The target is the YpoC-like domain-containing protein from Bacillales.

Target sequence: MSERHFPLDTVFNQWYSEKDGIAKFFRDRNTQAARAPMKKHIANFFAVLFEINNLQLNNSDEVIEQVDKLKIKPINSKERLSFLIESPTHYHSFIQLSEMFEELEKQYRKLLAIEQNKTRITDQ
Starting binder, a 74-residue minibinder: EEEEEEEDEEEEEEEAREFRSRLFQALPSHGDDADDAGEMAREFRRLARRFPNLSRFDRQFIRLLLRILLSEDQ

The two are predicted to dock like this:
């Protein structure tokens, strides 16, 4: 797990640094300007999601079908991600993506804390 | 299913690790303009060609990312 960590924090950091600008595009009804960053961050979200879960569960299943098998994921991830794929420049997609990043980061940081506690618990 | 020799499995794991490392290096491009998704898609296509021995999952995964990046709005 730790040897395979990719720069996961970089993905979260990029989202948080860019999300206010994307929100402004939607407030200004400039969905054309929001298109590229929304597509980028949706792709980034998928990449982080599967990397956190170390996904090689079943090579014959489609990727989207494997979302329900993930242990660390936002609530209703398969439906919410399917909507993001279908409608990436809709304001509702920005809201869903923002919530999904927050949900995923919380679970990821909880996982990291559990791993650190396992190494400390040997003293009890 | 893939009960190959240990040397083939170690090489396959190393290639998958390098593929994923390069994939994540392509993610943090600076995207303030409309062509950022296109640049990522071109990079991902290059990766798929450079790693012909990707697992079925990794091939489907990069295909999904490409679909997201290249999807049409209308």
């Amino acid at each position: 797990m730790s040897e395979r960590h990719f720069p996961l924090d970089t993905v979260f950091n990029q989202w948080y640094s860019e999300k206010d600008g994307i929100a402004k595009f939607f407030r200004d009804r400039n969905t054309q300007a929001a298109r590229a960053p929304m597509k980028k961050h949706i792709a980034n979200f998928f990449a982080v999601l599967f990397e956190i879960n170390n996904l090689q569960l079943n090579n014959s299943d489609e990727v989207i079908e494997q979302v329900d098998k993930l242990k660390i994921k936002p609530i209703n991830s398969k439906e919410r991600l399917s909507f993001l794929i279908e409608s990436p420049t809709h304001y509702h997609s920005f809201i869903q993506l923002s919530e999904m990043f927050e949900e995923l980061e919380k679970q990821y940081r909880k996982l990291l804390a559990i791993e650190q506690n396992k190494t400390r618990i040997t003293d009890q | 299913e893939e009960e190959e020799e240990e040397e083939d499995e170690e090489e396959e794991e190393e290639e998958a690790r390098e593929f994923r490392s390069r994939l994540f290096q392509a993610l943090p491009s600076h995207g303030d303009d409309a062509d950022d998704a296109g640049e990522m898609a071109r990079e991902f296509r290059r990766l798929a060609r450079r790693f012909p021995n990707l697992s079925r999952f990794d091939r489907q995964f990069i295909r999904l990312l490409l679909r997201i990046l290249l999807s049409e709005d209308q």

The structures and binding effects described here are all computed estimates, and only experiments could confirm them.

## Variant 1: R56->N, F57->L, L69->R

In the R56->N, F57->L, L69->R variant, predicted recognition of the target was poorer than in the template, the best design so far (here the starting one), which therefore stayed in place. All three positions lie on helix 3. The binder's F57 had packed against the target's F50, L55, V63 and Q66; L57 kept only the target's L57, plus a backbone hydrogen bond to N59. R69 exchanged a contact with K39 for one with K40, and N56 still brushed N59. A likely factor is placing a positive arginine beside target lysines, though the three changes cannot be separated.

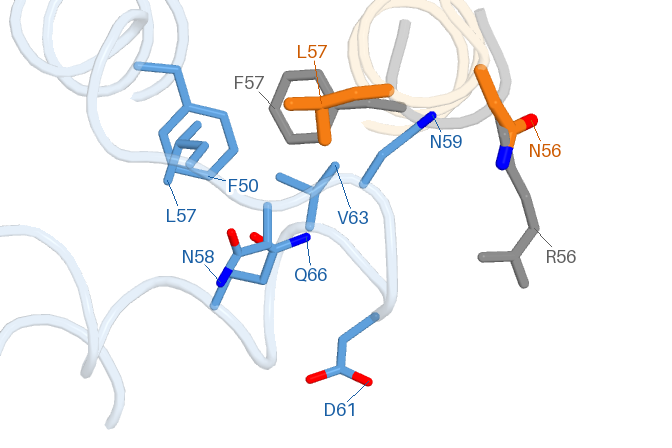
Binder changes F57->L and R56->N near target residues F50, L57, N59, V63 and Q66, with the old side chains gray, the new ones orange and the target's residues blue. The close-ups each come from a single predicted structure, whose polar contacts are dashed; the text goes by what most predictions agree on, which may be fewer bonds.

## Variant 2: R20->A, L64->V

Variant R20->A, L64->V -> predicted affinity loss, and a large one; the template was kept. On helix 1, R20 had paired its positive charge with the target's E51 and packed on F6. On helix 3, L64 had sat against F46 and V63. The model placed neither replacement reliably. Alanine has no charge to offer E51, which probably contributed, but the shorter side chain at 64 changed at the same time.

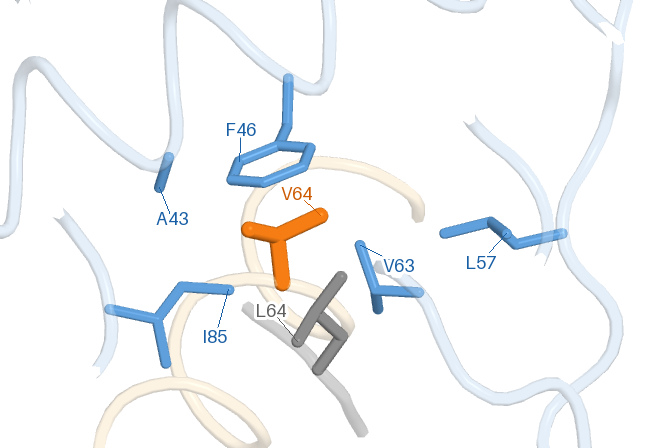
Binder change L64->V beside target residues F46 and V63.

## Variant 3: L27->V, D36->E, I68->L

The model said that L27->V, D36->E, I68->L weakened the interface with the target, so the template was unchanged. L27, on helix 1, had touched the target's N44; D36, on helix 2, had only grazed A36 and K40; I68, on helix 3, had packed on K39, I42, F46 and I85. None of the new side chains had a dependable position in the model. All three changes preserved the general character of the residue, so the contacts do not show which one mattered.

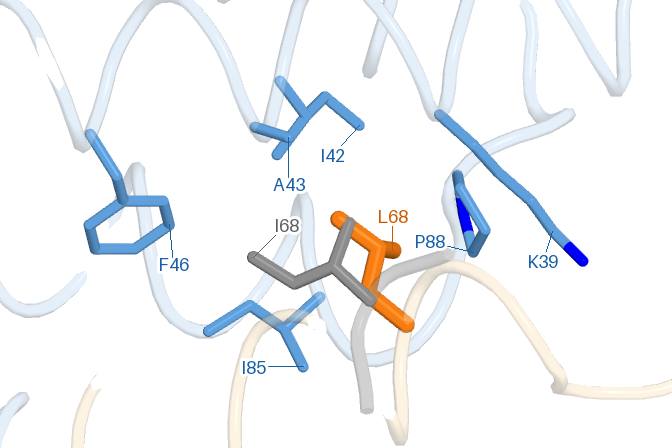
Binder change I68->L among target residues K39, I42, F46 and I85.

## Variant 4: R20->K, S21->T, D58->G

In the model, R20->K, S21->T, D58->G rendered the binder less sticky toward the target, and the template stood. K20 kept the salt bridge to the target's E51 but gave up R20's packing on F6, and T21 lost S21's contact with F6 as well. On helix 3, G58 gained a backbone-to-backbone hydrogen bond with the target's L57, while D73 in the C-terminal loop stopped packing on R35. Positive charge at position 20 was apparently not sufficient by itself in this combination.

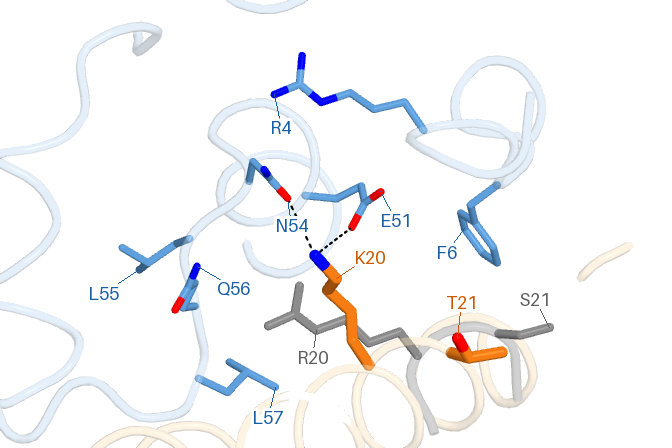
Binder changes R20->K and S21->T near target residues F6 and E51.

## Variant 5: L27->H, L69->R

L27->H, L69->R was predicted to weaken binding severely, and the template was retained. L27 had rested on the target's N44, and L69 on K39 and A43. Neither new side chain could be placed with confidence. Both changes replaced a greasy side chain with a more polar one, and an arginine at 69 again faced a lysine-bearing surface; either could have contributed.

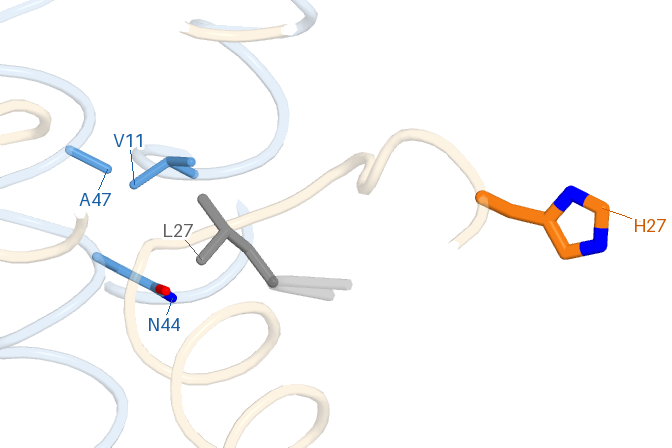
Binder change L27->H, laid onto the earlier design's pose, near target residues V11, N44 and A47.

## Variant 6: D32->S, A37->L, L65->I

In the D32->S, A37->L, L65->I variant, predicted recognition of the target was better, and this design became the new template. In the loop after helix 1, D32 had made no steady contact; S32 hydrogen-bonded to the target's E18 and packed on P37. On helix 2, L37 reached A36, K39 and K40, where A37 had met only K39. I65 kept its predecessor's contact with A43. H30 also gained a backbone hydrogen bond to K40, while L27 lost N44 and L69 lost K39. Removing a negative charge near E18 and adding nonpolar bulk at 37 are plausible contributors, but the three changes arrived together.

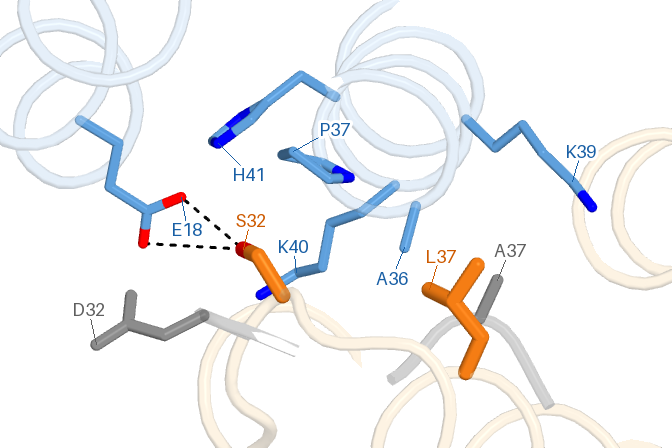
Binder changes A37->L and D32->S near target residues E18, A36, P37, K39 and K40.

## Variant 7: L27->V, R67->I

Variant L27->V, R67->I -> predicted affinity loss, leaving the template as it was. In the new template L27 packed on the target's A47; V27 touched both N44 and A47. On helix 3, R67 had only skimmed I85, and I67 made no steady contact. The contact list does not account for the decline, since position 27 actually gained a neighbor.

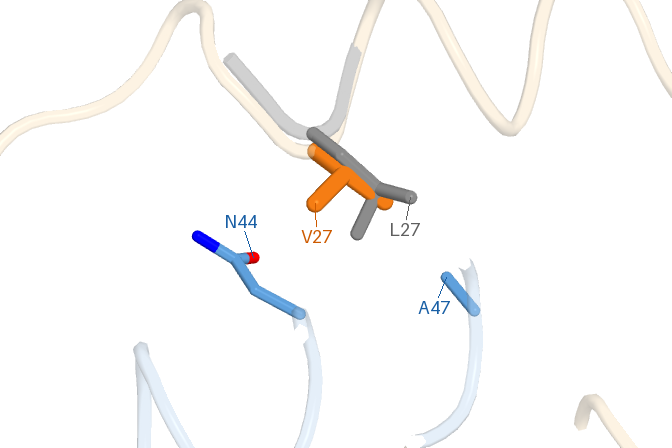
Binder change L27->V beside target residues N44 and A47.

## Variant 8: A34->Y, L69->Y

The model said that A34->Y, L69->Y weakened the interface with the target greatly, and the template was not replaced. Y69 kept the backbone hydrogen bond to the target's K39 and added packing on K39, K40 and A43. Y34, on helix 2, touched nothing steadily. The whole pose shifted, however: F24 lost E51, and P28 lost both T10 and its backbone hydrogen bond to Q14. The bulk of two added tyrosines may have forced that shift, at a cost greater than the local gains.

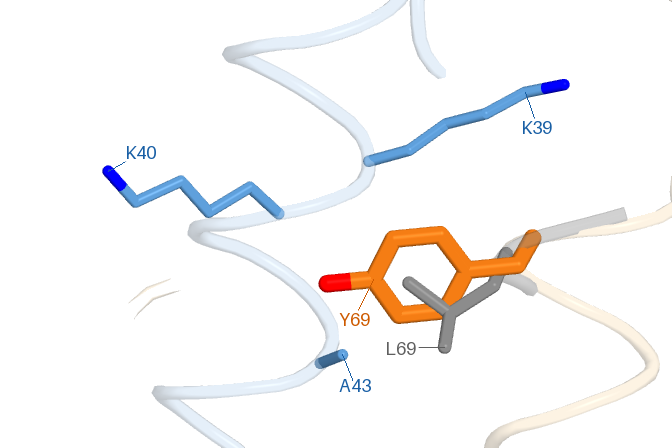
Binder change L69->Y near target residues K39, K40 and A43.

## Variant 9: F24->K, H30->E

In the model, F24->K, H30->E rendered the binder less sticky toward the target, so the template remained. On helix 1, F24 had packed on the target's A47 and E51; K24 touched P7 instead. E30 lost the backbone hydrogen bond that H30 had made to K40. Elsewhere, Q60 gained a hydrogen bond to the backbone of D61, and F61 lost V63. A charged lysine is probably a poor substitute for an aromatic ring beside nonpolar residues such as A47, though the change at 30 is mixed in.

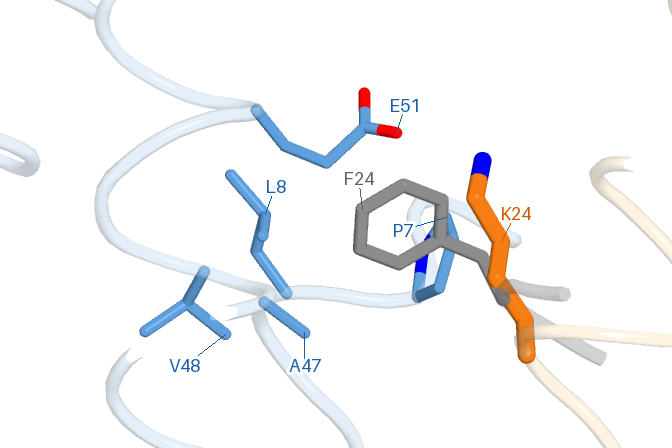
Binder change F24->K near target residues P7, L8, A47, V48 and E51.

## Variant 10: R20->Y, F57->N

R20->Y, F57->N was predicted to weaken binding, and the template was kept. R20 had hovered near the target's E51, L55 and Q56, while Y20 made no steady contact. F57 had packed on F50, V63 and Q66, and N57 merely brushed N59. A small polar asparagine probably cannot fill the nonpolar site that phenylalanine occupied, but the loss of arginine's charge may have added to the effect.

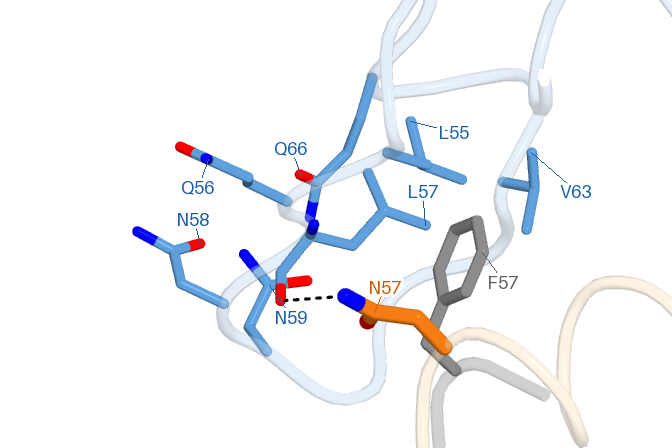
Binder change F57->N near target residues L57, N59, V63 and Q66.

## Variant 11: H30->M, E72->Y

In the H30->M, E72->Y variant, predicted recognition of the target was intact, about level with the template, which was not replaced. M30 kept the backbone hydrogen bond to the target's K40 and also packed on it. In the C-terminal loop, Y72 lost E72's salt bridge with R35, while neighboring D73 began to touch P88. The small gains may have offset the lost charge pair.

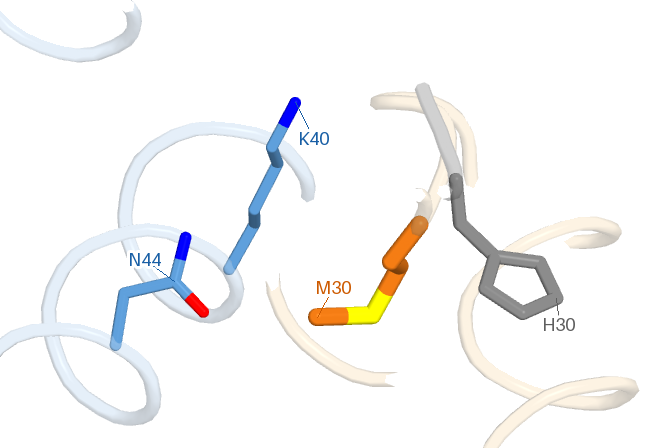
Binder change H30->M near target residues K40 and N44.

## Variant 12: L27->A, F57->Y, S71->N

Variant L27->A, F57->Y, S71->N -> large predicted affinity loss; the template carried on. A27 only grazed the target's K40 and N44, where L27 had packed on A47. Y57 kept F50 and V63 but dropped Q66. In the C-terminal loop, N71 kept a backbone hydrogen bond to K39 and lost the one to R35. R56 gained a hydrogen bond to the backbone of N59. Alanine's small size at 27 is one probable contributor among the three.

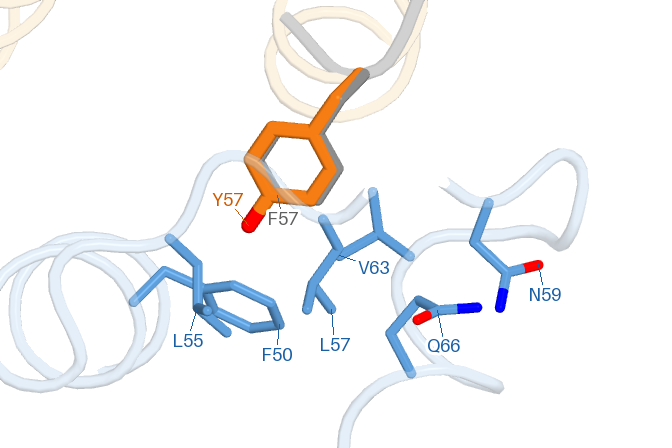
Binder change F57->Y near target residues F50, V63 and Q66.

## Variant 13: L27->G, S32->E, E72->Q

The model said that L27->G, S32->E, E72->Q weakened the interface with the target severely, so the template held. L27 had packed on the target's A47, S32 had hydrogen-bonded to E18 and touched P37, and E72 had paired with R35. No replacement settled into a reliable position. E32 would put negative charge near the equally negative E18, a likely penalty, but glycine at 27 also removed an entire side chain.

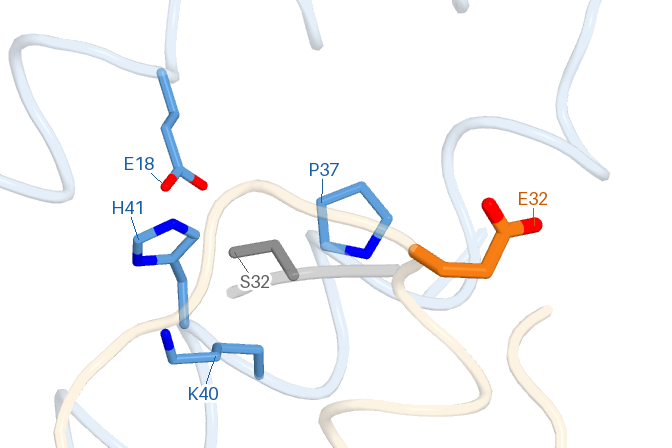
Binder change S32->E, laid onto the earlier design's pose, near target residues E18, P37 and K40.

## Variant 14: Q60->E, D73->L

In the model, Q60->E, D73->L rendered the binder no more or less sticky toward the target, and the template was left alone. E60, on helix 3, stayed near the target's V63 but no longer near D61. L73 gave up D73's salt bridge and packing with R35 and formed a backbone hydrogen bond to the same residue. That new bond may have compensated for the lost charge pair.

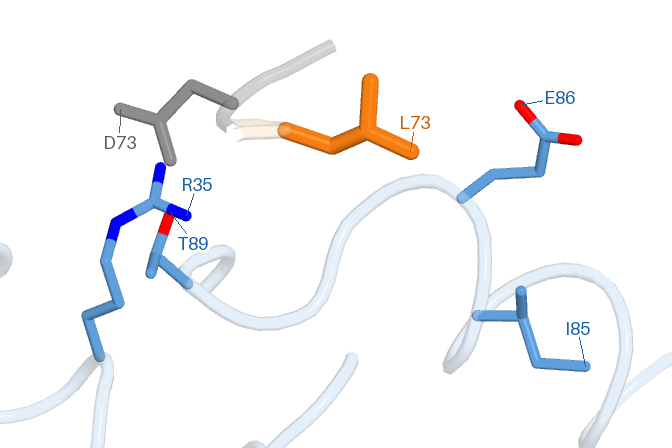
Binder change D73->L near target residues R35, I85 and T89.

## Variant 15: F61->A, S71->A

F61->A, S71->A was predicted to weaken binding badly, and the template stayed. On helix 3, F61 had packed on the target's F46, A47, F50 and V63; A61 kept only F50. A71 preserved both backbone hydrogen bonds, to R35 and K39. R20 formed a salt bridge with E51, F24 reached V11 and L27 reached N44, but I65 lost A43. The loss of nonpolar bulk at 61 is the more visible deficit, although the pair was never separated.

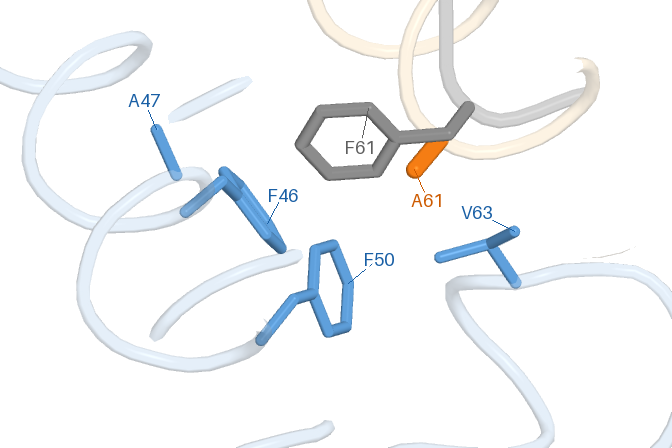
Binder change F61->A near target residues F46, A47, F50 and V63.

## Variant 16: P28->I, F61->L

In the P28->I, F61->L variant, predicted recognition of the target was better, and the design became the template. At the end of helix 1, I28 kept P28's contact with the target's T10 and its backbone hydrogen bond to Q14, and added P7. L61 packed only on V63, fewer neighbors than F61 had. L27 gained a backbone hydrogen bond to K40, and D73 lost its salt bridge with R35. Isoleucine's nonpolar surface against P7 may have helped; the contacts at 61 do not explain the gain.

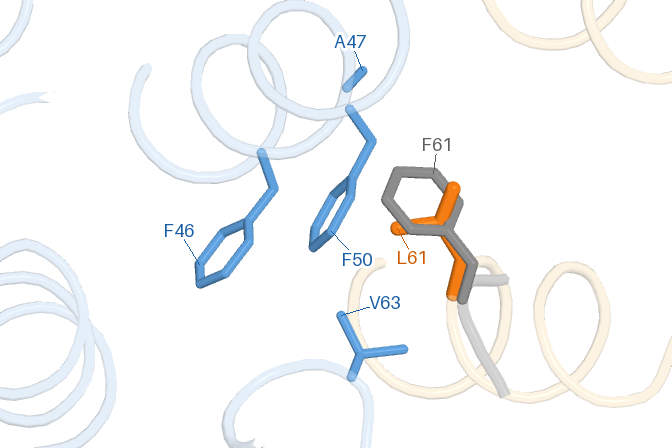
Binder change F61->L near target residues F46, A47, F50 and V63.

## Variant 17: G31->E, R56->Y

Variant G31->E, R56->Y -> predicted affinity loss, with the template unchanged. In the loop after helix 1, E31 lost G31's backbone hydrogen bond to the target's K40, and L27 lost its own to the same residue. Y56 packed on N59 and S60, one more neighbor than R56 had. S71 hydrogen-bonded to K39, and D73 regained its salt bridge with R35. The two lost bonds to K40 may have outweighed these gains.

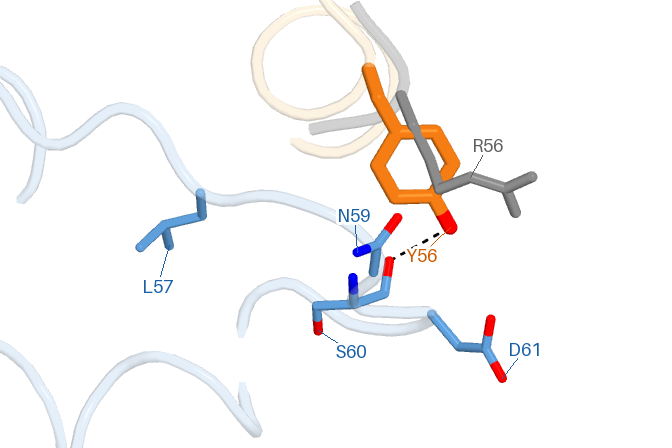
Binder change R56->Y near target residues L57, N59, S60 and D61.

## Variant 18: L23->F, L27->M

The model said that L23->F, L27->M strengthened the interface with the target, and this variant became the template. Both positions are on helix 1. L23 had made no steady contact, whereas F23 packed on the target's A47. M27 packed on V11, N44, A47 and V48, replacing L27's backbone hydrogen bond to K40. S32 gained a hydrogen bond to K40 and D73 a salt bridge with R35, while F24 lost A47 and V48 and G31 lost its bond to K40. The long nonpolar methionine probably suits this mostly nonpolar patch, with F23 possibly sharing the credit.

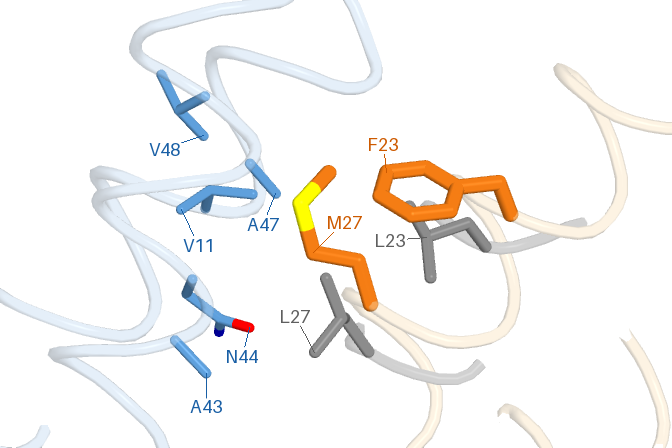
Binder changes L27->M and L23->F near target residues V11, N44, A47 and V48.

## Variant 19: D36->A, F57->T

In the model, D36->A, F57->T rendered the binder far less sticky toward the target, and the template was retained. Position 36 made no steady contact before or after. T57 kept the target's F50, L57 and Q66 and gained hydrogen bonds to L57, N59 and Q66, but lost V63. On helix 1, F23 lost A47, F24 exchanged L8 for A47, and M27 exchanged V11 for A43, while I28 added P7. The new hydrogen bonds apparently did not make up for the missing aromatic bulk.

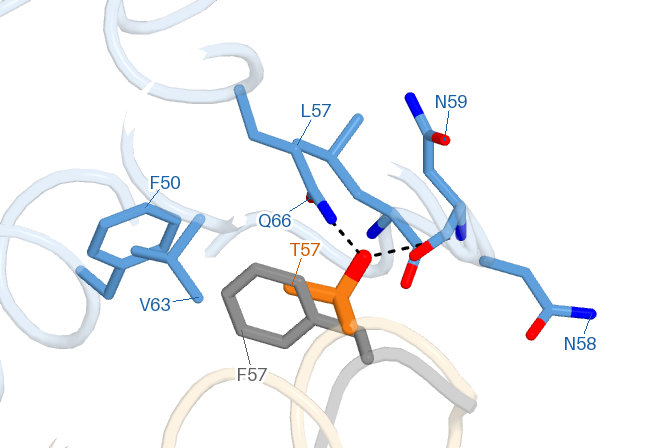
Binder change F57->T near target residues F50, L57, N59, V63 and Q66.

## What this target wants from a binder

The best design overall was the template from the L23->F, L27->M variant, predicted to bind far better than the starting binder. It also carries D32->S, A37->L, L65->I, P28->I and F61->L.

Final binder: EEEEEEEDEEEEEEEAREFRSRFFQAMISHGSDADDLGEMAREFRRLARRFPNLSRFDRQLIRLILRILLSEDQ

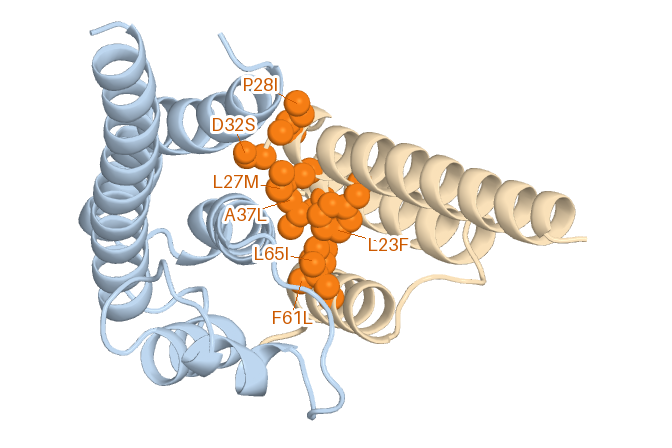
The whole final complex, with the target pale blue, the binder pale orange and the side chains that differ from the start shown as orange spheres.

The predictions favor a largely nonpolar face on helices 1 and 3. Position 27 should carry a long nonpolar side chain: methionine came with a gain, while valine, alanine, glycine and histidine all came with losses. Phenylalanine is the safest choice at 57, where leucine, asparagine, tyrosine and threonine all appeared in poorer designs. It also looks worth keeping at 24, where lysine fared worse. Position 61 seems to need nonpolar bulk, with leucine accepted and alanine not. Leucine at 69 outlasted arginine and tyrosine, and isoleucine at 28 and leucine at 37 both arrived with gains.

Charge matters at the edges. Arginine at 20 can pair with the target's E51, and lysine, alanine and tyrosine there all accompanied losses. Serine at 32 appears to suit the neighborhood of E18, where glutamate did not. The acidic residues at 72 and 73 can pair with R35, yet each was replaced once without a clear predicted cost, so neither looks essential alone.

What to avoid, then, is small or polar side chains in the nonpolar patches, positive charge at 69 near the target's lysines, and negative charge at 32. Since every variant combined changes, these remain lessons about positions seen in company, and testing them one at a time would sharpen them.